# A nanobody against the helical face of EspC

The target is the excreted virulence factor EspC (Type VII ESX diderm) from Cellulomonas sp. SLBN-39: MVSTPSTHPPDSSEAFERLLEDRGRALDAAGDTDGAGGLSSVRGLIWYAKGHEGVISATRAYTFASHRAEAYEQEADLYAHAGDVAREQVARRAAAAIRDVMAEGLGG

The starting binder is a nanobody of 115 residues: EVQLVESGGGLVQAGESLRLSCAASGSIRRIHFVGWYRQPPGKQREGVAAILDLREPLYAESVKGRFAISKANAKNTVYLQMNSLRPEDTAVYYCKVMAGGSDYWGQGTQVTVSS

Computed backbone of the complex, before any changes:
């Protein structure tokens, strides 16, 4: 039995995917390719999962996004300890973009 | 203008191995996602293997233990090692890369496994 705890828009990841895509294009157009790249990594994971499962839930897609943001933040902390400011900032912008889009989608 | 070029496909017998390569024809910014996908005859495209930043590779259940995805960052090249091939692995194989807000697809390479 599929558990559907959400009481929001349709359970599929489709609305979140559109938000990720729209914001990624906006970030890239504004010159924030690091943020756009972060959103692309989430879209890629969702797309890969859909290739196996067909449709995935919005909850599962947000879980992917949360895990990606955490991974980028952990990477950024490692770069900061190594004194690699450039790579640290890339990872932090990627994570921030993911978290901003997640917050926007959940605020609906 | 970046293009991905897959290579290494061909006709092989069941039980044999192939190594697919996917190389960028230009400069690609930081890669955030790499995936291999396949389209079997008459079927929808399906995911085979993927690498994400900072994570262990992901594999379709049907290929676990037989296929291995890897990348050589210095060469902007992605590989798919396919061992113990079976007729059901017959498909056009594509690589996909997401980098710098852009998506890139290769043209595909045919893999045919005869019994």
């Amino acid at each position: 039995m599929v558990s559907t705890p959400s009481t929001h828009p349709p359970d599929s990841s489709e609305a979140f995917e559109r938000l990720l895509e729209d914001r990624g294009r906006a970030l890239d157009a504004a010159g924030d390719t690091d943020g756009a790249g972060g959103l692309s990594s989430v879209r890629g994971l969702i797309w890969y999962a859909k290739g196996h499962e067909g449709v995935i839930s919005a909850t599962r897609a947000y879980t992917f996004a949360s895990h990606r943001a955490e991974a980028y933040e952990q990477e950024a902390d490692l770069y900061a300890h190594a004194g690699d400011v450039a790579r640290e900032q890339v990872a932090r912008r990627a994570a921030a973009a993911i978290r901003d889009v997640m917050a926007e989608g959940l605020g609906g | 203008e970046v293009q991905l070029v897959e290579s290494g496909g061909g006709l092989v017998q069941a039980g044999e191995s192939l190594r697919l390569s996917c190389a960028a024809s230009g400069s690609i910014r930081r890669i955030h996602f790499v995936g291999w996908y396949r389209q079997p005859p008459g079927k929808q495209r399906e995911g085979v293997a993927a690498i994400l930043d900072l994570r262990e590779p992901l594999y379709a259940e049907s290929v676990k233990g037989r296929f291995a995805i890897s990348k050589a960052n210095a060469k902007n090249t992605v590989y798919l090692q396919m061992n113990s091939l079976r007729p059901e692995d017959t498909a056009v194989y594509y690589c996909k890369v997401m980098a710098g807000g852009s998506d890139y697809w290769g043209q595909g390479t045919q893999v045919t496994v005869s019994s």

Residues are numbered sequentially along each chain, not by an antibody scheme. Nothing here is measured: every structure and outcome is a computed prediction.

The site is helical. At its center, target Gly44, Trp47 and Tyr48 meet binder Phe33, Tyr37 and their neighbors. The binder's CDR2 loop faces target Leu45, Arg68, Tyr72 and Glu75, while CDR1 rests on target Gly37. In CDR3, Met98 lies against target Arg43 and Gly44, and Asp103 forms a salt bridge with the same arginine. Each trial mutates the incumbent, the best binder so far, and is judged against it.

## The CDR3 loop

Trial 1, G101I in CDR3, scores below the starting design. Binder Gly101 only grazes target Ala36 and Ser40, and with isoleucine the nanobody cannot be placed reliably. A bulky, branched side chain may be hard to accommodate so near the helix.

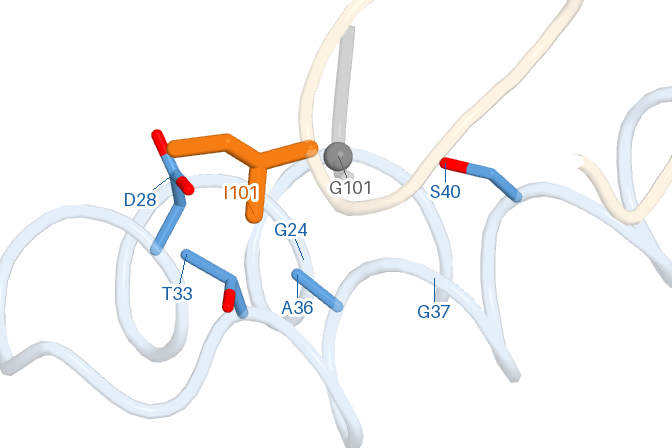
G101I, overlaid on the earlier pose near target Asp28, Ala36 and Ser40, with the old residue gray, the new one orange and the target blue. Only one of the repeated predictions is pictured each time, with dashes for its possible hydrogen bonds; the description keeps to bonds found in a majority of the models.

In trial 2, M98F is predicted to destabilize the complex. The binder's flexible methionine fits against target Arg43 and Gly44, whereas the phenylalanine variant has no dependable docking geometry. A rigid ring plausibly adapts less well to this surface.

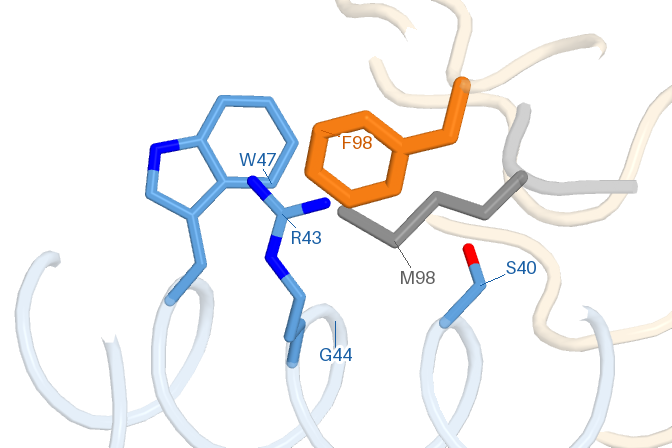
M98F beside target Ser40, Arg43, Gly44 and Trp47.

With S102G in trial 3, the modelled interaction gets weaker. Binder Ser102 has no lasting contact with the target, so contacts do not explain why the variant's placement becomes uncertain. Glycine might loosen CDR3. The starting design remains the incumbent.

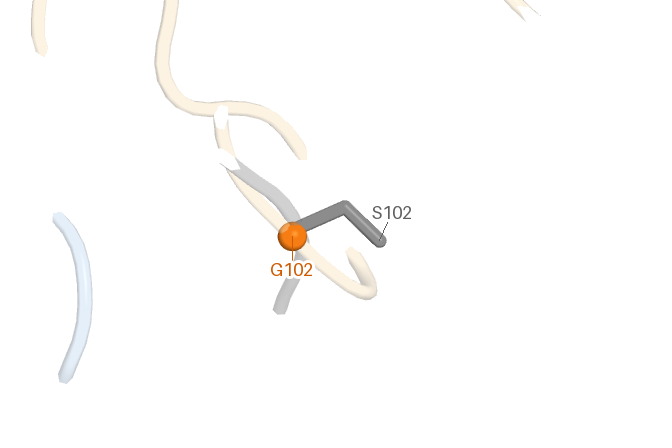
S102G, overlaid on the earlier pose, with no target residue near enough to draw.

## The loops facing target Arg68 and Gly37

Trial 4 makes R55S in CDR2, which is computed to be favorable and is carried forward. Binder Arg55 holds a positive charge close to target Arg68; serine instead hydrogen bonds to that residue. Exchanging repulsion for a polar partnership probably helps. Elsewhere, binder Gly100 gains a backbone hydrogen bond with target Ser40.

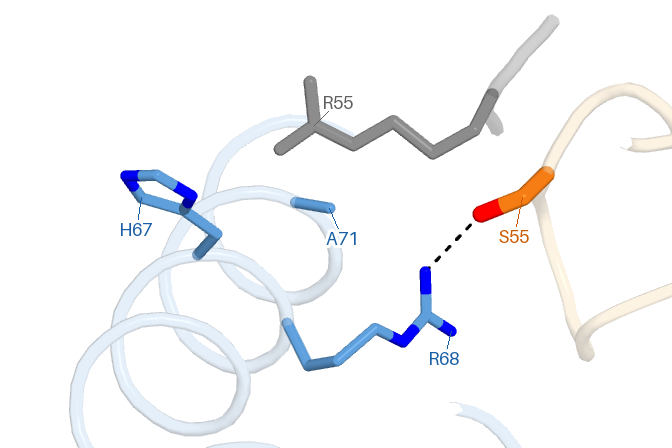
R55S beside target His67, Arg68 and Ala71.

The H32N variant of trial 5 is expected to be a much stronger binder and becomes the incumbent. In CDR1, His32 rests on target Gly37, while asparagine touches both Gly37 and Ser41. Glycine leaves a helix backbone exposed, and a compact side chain may settle against it more easily than an imidazole ring.

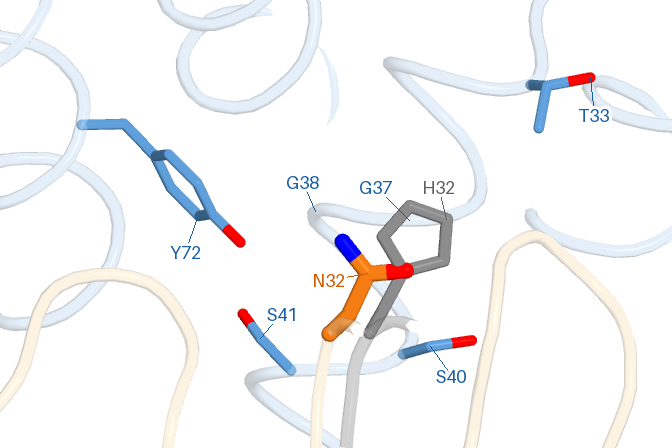
H32N facing target Gly37, Ser40 and Ser41.

Trial 6, R30N + N32Q + G100A + G101R, scores far below the incumbent. Beforehand, binder Asn32 lies on target Gly37 and Ser41, binder Gly100 bonds to target Ser40, and binder Arg30 and Gly101 make only glancing contacts. The variant has no trustworthy pose, and the loss cannot be assigned to any single mutation.

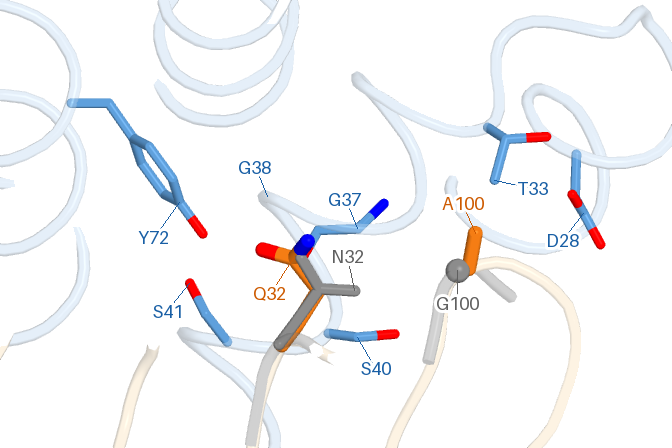
N32Q + G100A, overlaid on the earlier pose near target Gly37, Ser40 and Ser41.

N32V + L52E, in trial 7, leaves the modelled interaction about the same and is not kept. Binder Val32 retains asparagine's contacts and adds target Ser40. In CDR2, Glu52 lies against target Leu45 and Arg68 as leucine does, adding a salt bridge to the arginine, and binder Gly101 gains a backbone hydrogen bond with target Asp28. The cost of stripping water from a carboxylate may offset these additions.

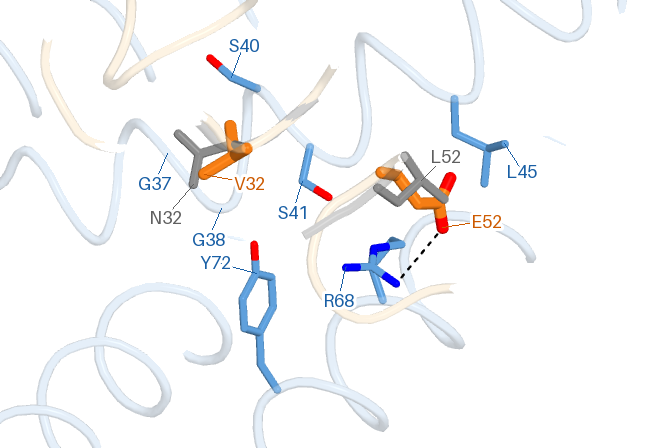
N32V + L52E with target Gly37, Ser40, Ser41, Leu45 and Arg68.

## The patches around target Asp28 and Leu45

Trial 8 takes G101R alone, and it is computed to be strongly unfavorable. Where glycine merely brushes the surface, binder Arg101 presses against target Asp28 and forms a salt bridge. Binder Arg30 also pairs with target Asp34, while binder Met98 exchanges target Ser40 for Trp47. The added contacts do not account for the loss, though the shifts suggest that a long side chain disturbs how the loops sit.

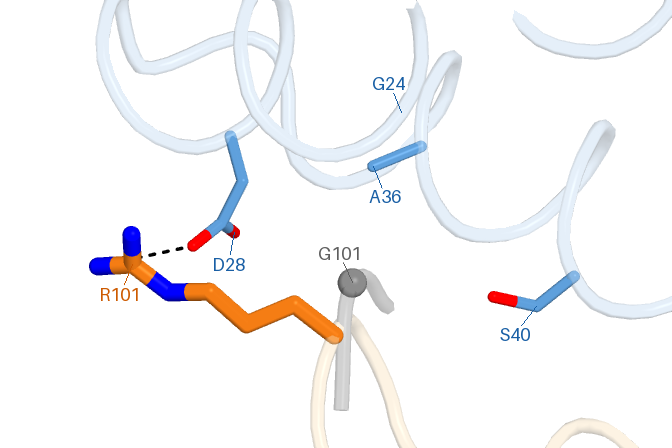
G101R among target Gly24, Asp28, Ala36 and Ser40.

In trial 9, R30E + L52I + L54W + L58R makes the modelled interaction much weaker. Binder Ile52 keeps target Arg68 but loses Leu45, and binder Trp54 gives up leucine's packing against target Tyr72 and Glu75. Binder Glu30 has no steady partner, while Arg58 stays on target Tyr48 and adds a backbone hydrogen bond. Because the unchanged binder Asp53 also loses its backbone bond with target Arg68, a displaced CDR2 is a likely cause.

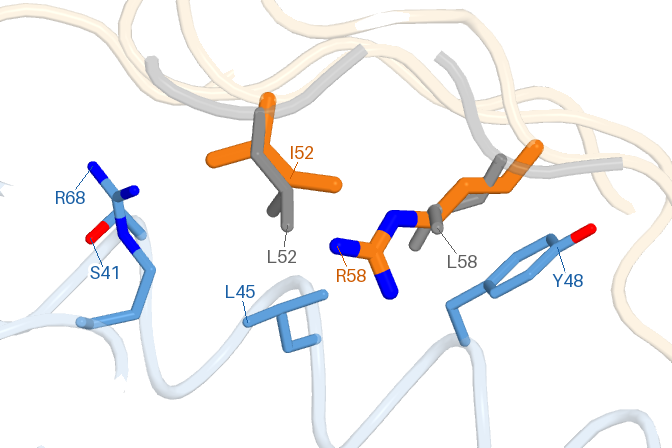
L52I + L58R with target Ser41, Leu45, Tyr48 and Arg68.

Trial 10, L52V + G101S, is predicted to stabilize the complex, and both mutations are kept. Binder Val52 preserves the contacts with target Leu45 and Arg68 and adds Ser41. Binder Ser101 replaces glycine's light touch with packing against target Arg25 and Asp28, bonding to the aspartate through both backbone and side chain. A small hydroxyl donor suits a carboxylate, although the trial does not separate the two contributions.

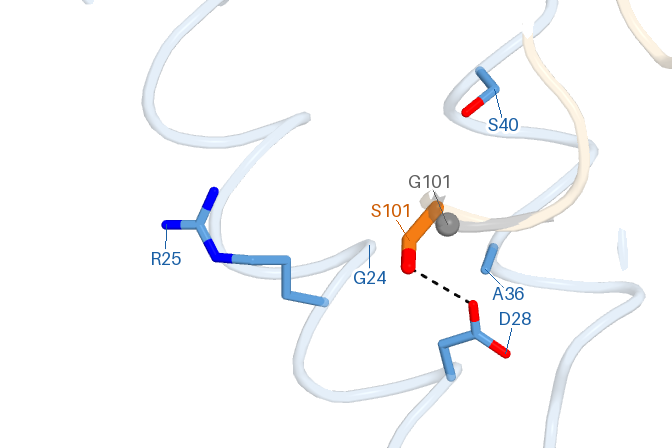
G101S beside target Gly24, Arg25 and Asp28.

The trial 11 variant, N32G + L58R + G100P + S101P, is expected to be a far weaker binder. Binder Gly32 scarcely reaches target Gly37, and position 58 moves from target Tyr48 to Leu45. Binder Pro100 finds new packing, but the hydrogen bonds from positions 100 and 101 to target Ser40 and Asp28 disappear. Proline has no backbone NH to donate, which may explain part of the damage.

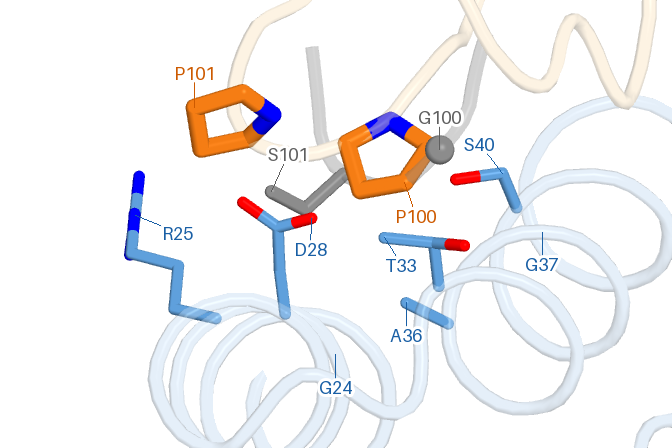
G100P + S101P near target Arg25, Asp28, Ala36, Gly37 and Ser40.

## The central helix and the CDR2 flank

M98L, in trial 12, scores level with the incumbent, so methionine stays. Binder Met98 covers target Ser40, Arg43 and Gly44; leucine keeps Ser40 and Arg43 but loses Gly44. An aliphatic side chain of similar size seems adequate here.

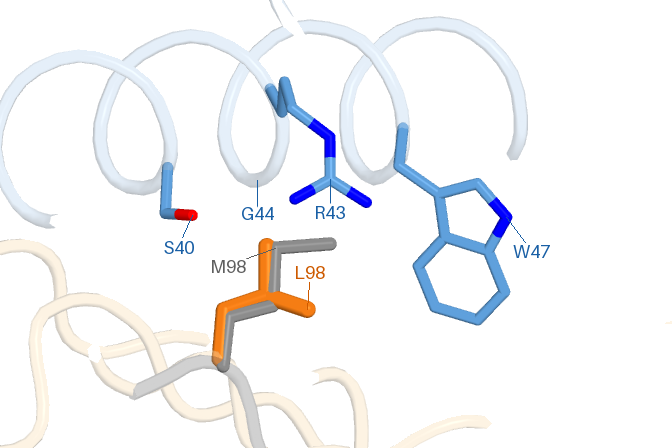
M98L against target Ser40, Arg43, Gly44 and Trp47.

Trial 13, D53L + L54I + M98F + D103E, is predicted to destabilize the complex severely. Binder Asp53 has a backbone hydrogen bond with target Arg68 and a side-chain bond to Tyr72, whereas leucine only skims the tyrosine. Binder Ile54 keeps target Glu75 but loses Tyr72. Binder Phe98 and Glu103 retain their predecessors' partners, so the visible losses lie in CDR2, although M98F is also unfavorable alone in trial 2.

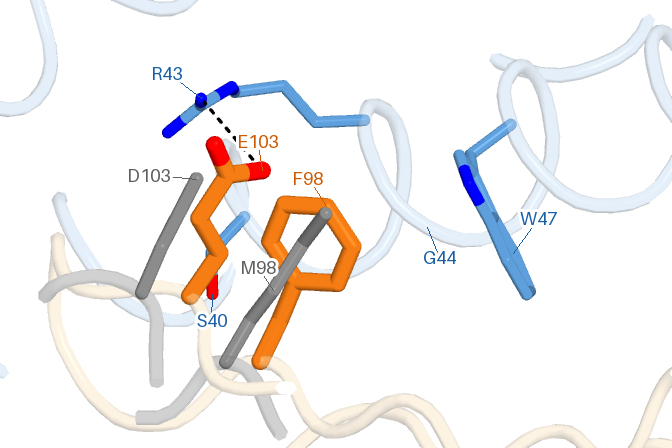
M98F + D103E with target Ser40, Arg43, Gly44 and Trp47.

With D53W + M98Q in trial 14, the modelled interaction gets far weaker. No reliable arrangement replaces the bonds of binder Asp53 to target Arg68 and Tyr72, or the packing of binder Met98. A large indole in CDR2 or a polar amide against the central helix could each be responsible.

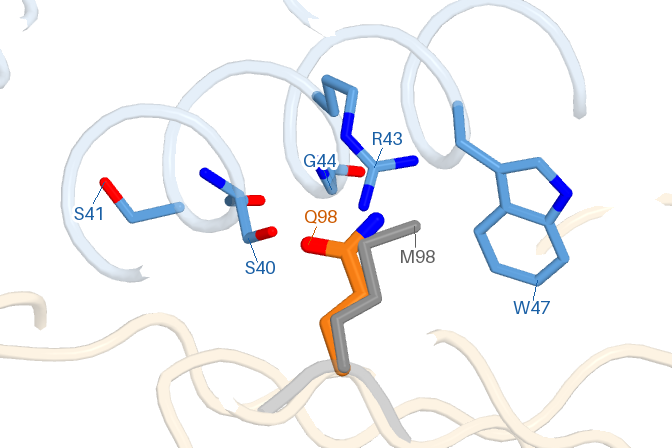
M98Q, overlaid on the earlier pose near target Ser40, Arg43 and Gly44.

Trial 15 combines V52L + S55K + M98L + S101G and is computed to be highly unfavorable. It reverses trial 10 and removes the binder hydroxyls that bond to target Asp28 and Arg68. The variant's pose is too uncertain to interpret. Since M98L alone is neutral, suspicion falls on the other mutations or on the combination.

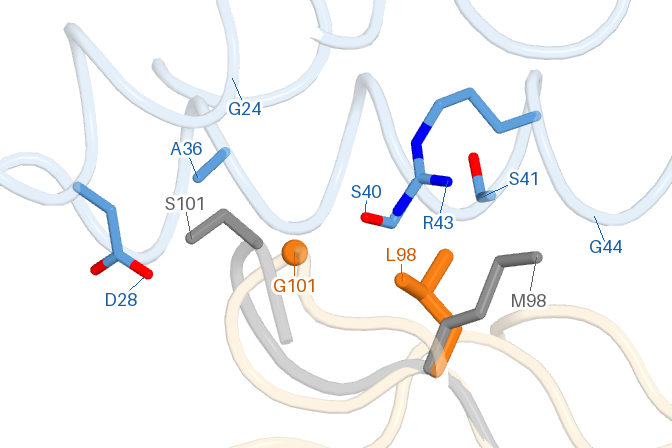
S101G + M98L, overlaid on the earlier pose near target Asp28, Ser40 and Arg43.

In trial 16, R29G + V34A + D53P + S55K scores above the incumbent and replaces it. In CDR1, Gly29 loses arginine's hydrogen bond and packing with target Thr33, while position 34 has no steady contact before or after. Binder Pro53 gives up target Tyr72 but keeps the backbone bond with Arg68. Binder Lys55 trades serine's bond to that arginine for packing against target Leu45, apparently avoiding the repulsion seen with Arg55. The contacts do not readily explain the gain; proline may stiffen CDR2 in a useful shape, but no mutation is isolated.

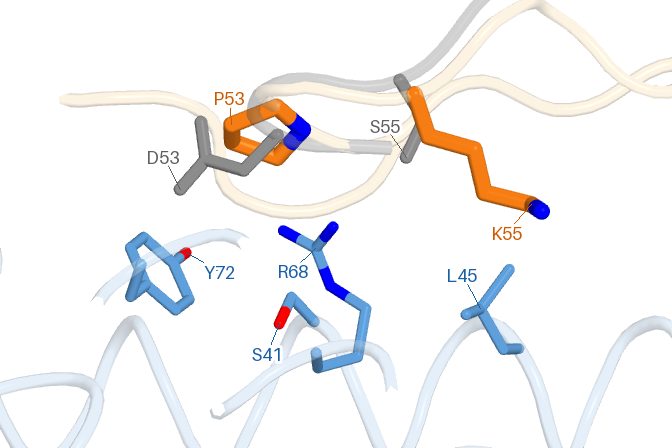
D53P + S55K with target Ser41, Leu45, Arg68 and Tyr72.

## The aromatic center and the CDR3 edge

Trial 17, F33Y + P53K + Y59F + G100Y, is expected to give a much weaker binder. In the incumbent, Phe33 nestles against target Gly44, Trp47 and Tyr48, binder Pro53 and Gly100 make backbone hydrogen bonds, and binder Tyr59 is peripheral. The variant cannot be docked with confidence. An extra hydroxyl in the aromatic center is one possible cost, and altered loop shapes are another.

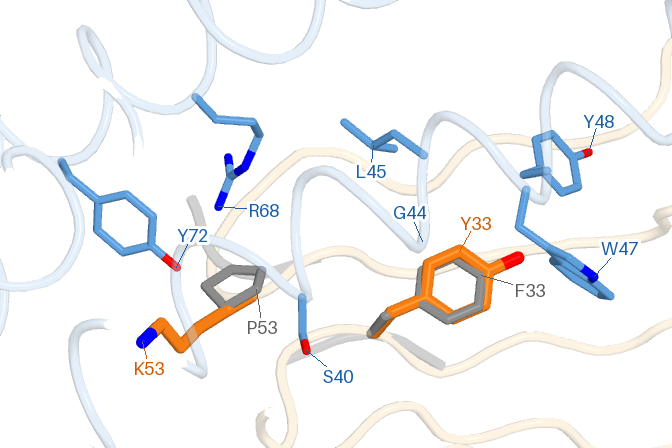
F33Y + P53K, overlaid on the earlier pose near target Gly44, Trp47, Tyr48 and Arg68.

G100K + D103E, in trial 18, is computed to be roughly neutral and is not adopted. Binder Lys100 keeps the backbone bond with target Ser40 and adds contact with Thr33, while binder Glu103 preserves the salt bridge to target Arg43. Keeping the existing polar links probably explains the tolerance.

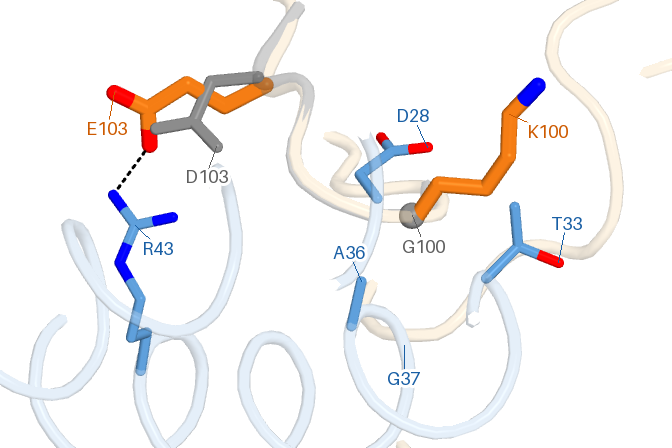
G100K + D103E near target Thr33, Ala36 and Arg43.

Trial 19 makes S101T, which is predicted to destabilize the complex greatly. Binder Ser101 lies against target Gly24, Arg25 and Asp28 and hydrogen bonds to the aspartate. Threonine still touches Asp28 but loses the bonds, and binder Val52 and Met98 lose target Ser41 and Ser40, respectively. The extra methyl group appears to spoil a close fit, with effects beyond its own loop.

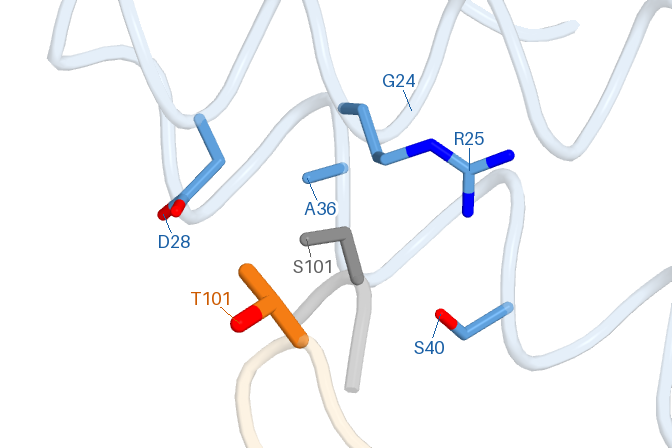
S101T beside target Gly24, Arg25 and Asp28.

## The interface as a whole

The best design is that of trial 16, carrying R29G + H32N + V34A + L52V + D53P + R55K + G101S: EVQLVESGGGLVQAGESLRLSCAASGSIGRINFAGWYRQPPGKQREGVAAIVPLKEPLYAESVKGRFAISKANAKNTVYLQMNSLRPEDTAVYYCKVMAGSSDYWGQGTQVTVSS

Its interface is predicted with confidence, and it is expected to be a much stronger binder than the starting nanobody.

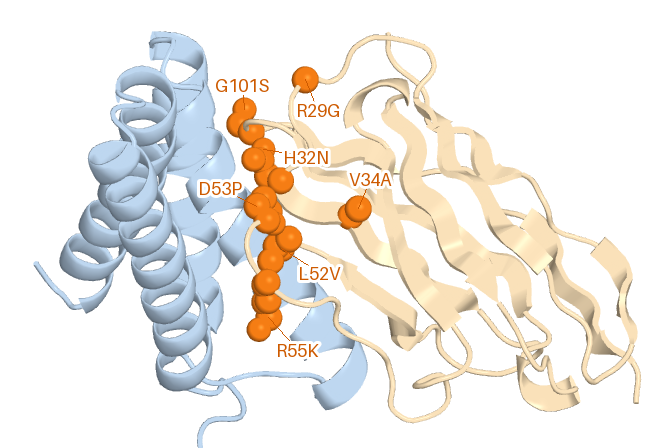
The final complex, with the target pale blue, the binder pale orange and side chains that differ from the start as orange spheres.

The predictions favor a binder that covers target Trp47 and Tyr48 with aromatic and aliphatic groups, here from Phe33, Tyr37, Ala50, Leu58 and Lys96, although none of these is varied alone. Beside them, binder position 98 takes methionine or leucine, and an acidic residue at 103 pairs with target Arg43.

Close to the helices, the predictions favor compact side chains. Asparagine at binder position 32 gives the largest gain from a single mutation. Serine at 101, introduced together with valine at 52, bonds to target Asp28, while the valine rests against target Ser41, Leu45 and Arg68. Binder Pro53 and Gly100 contribute backbone hydrogen bonds, and Leu54 covers target Ala71, Tyr72 and Glu75. Binder position 55 accepts a serine that bonds to target Arg68 or, in the final loop, a lysine lying on target Leu45.

The predictions disfavor long or branched residues at binder position 101, phenylalanine at 98, glycine at 102 and a positive charge held close to target Arg68. On this surface, an added salt bridge is no guarantee of a stronger modelled interaction, and a close fit appears to matter more.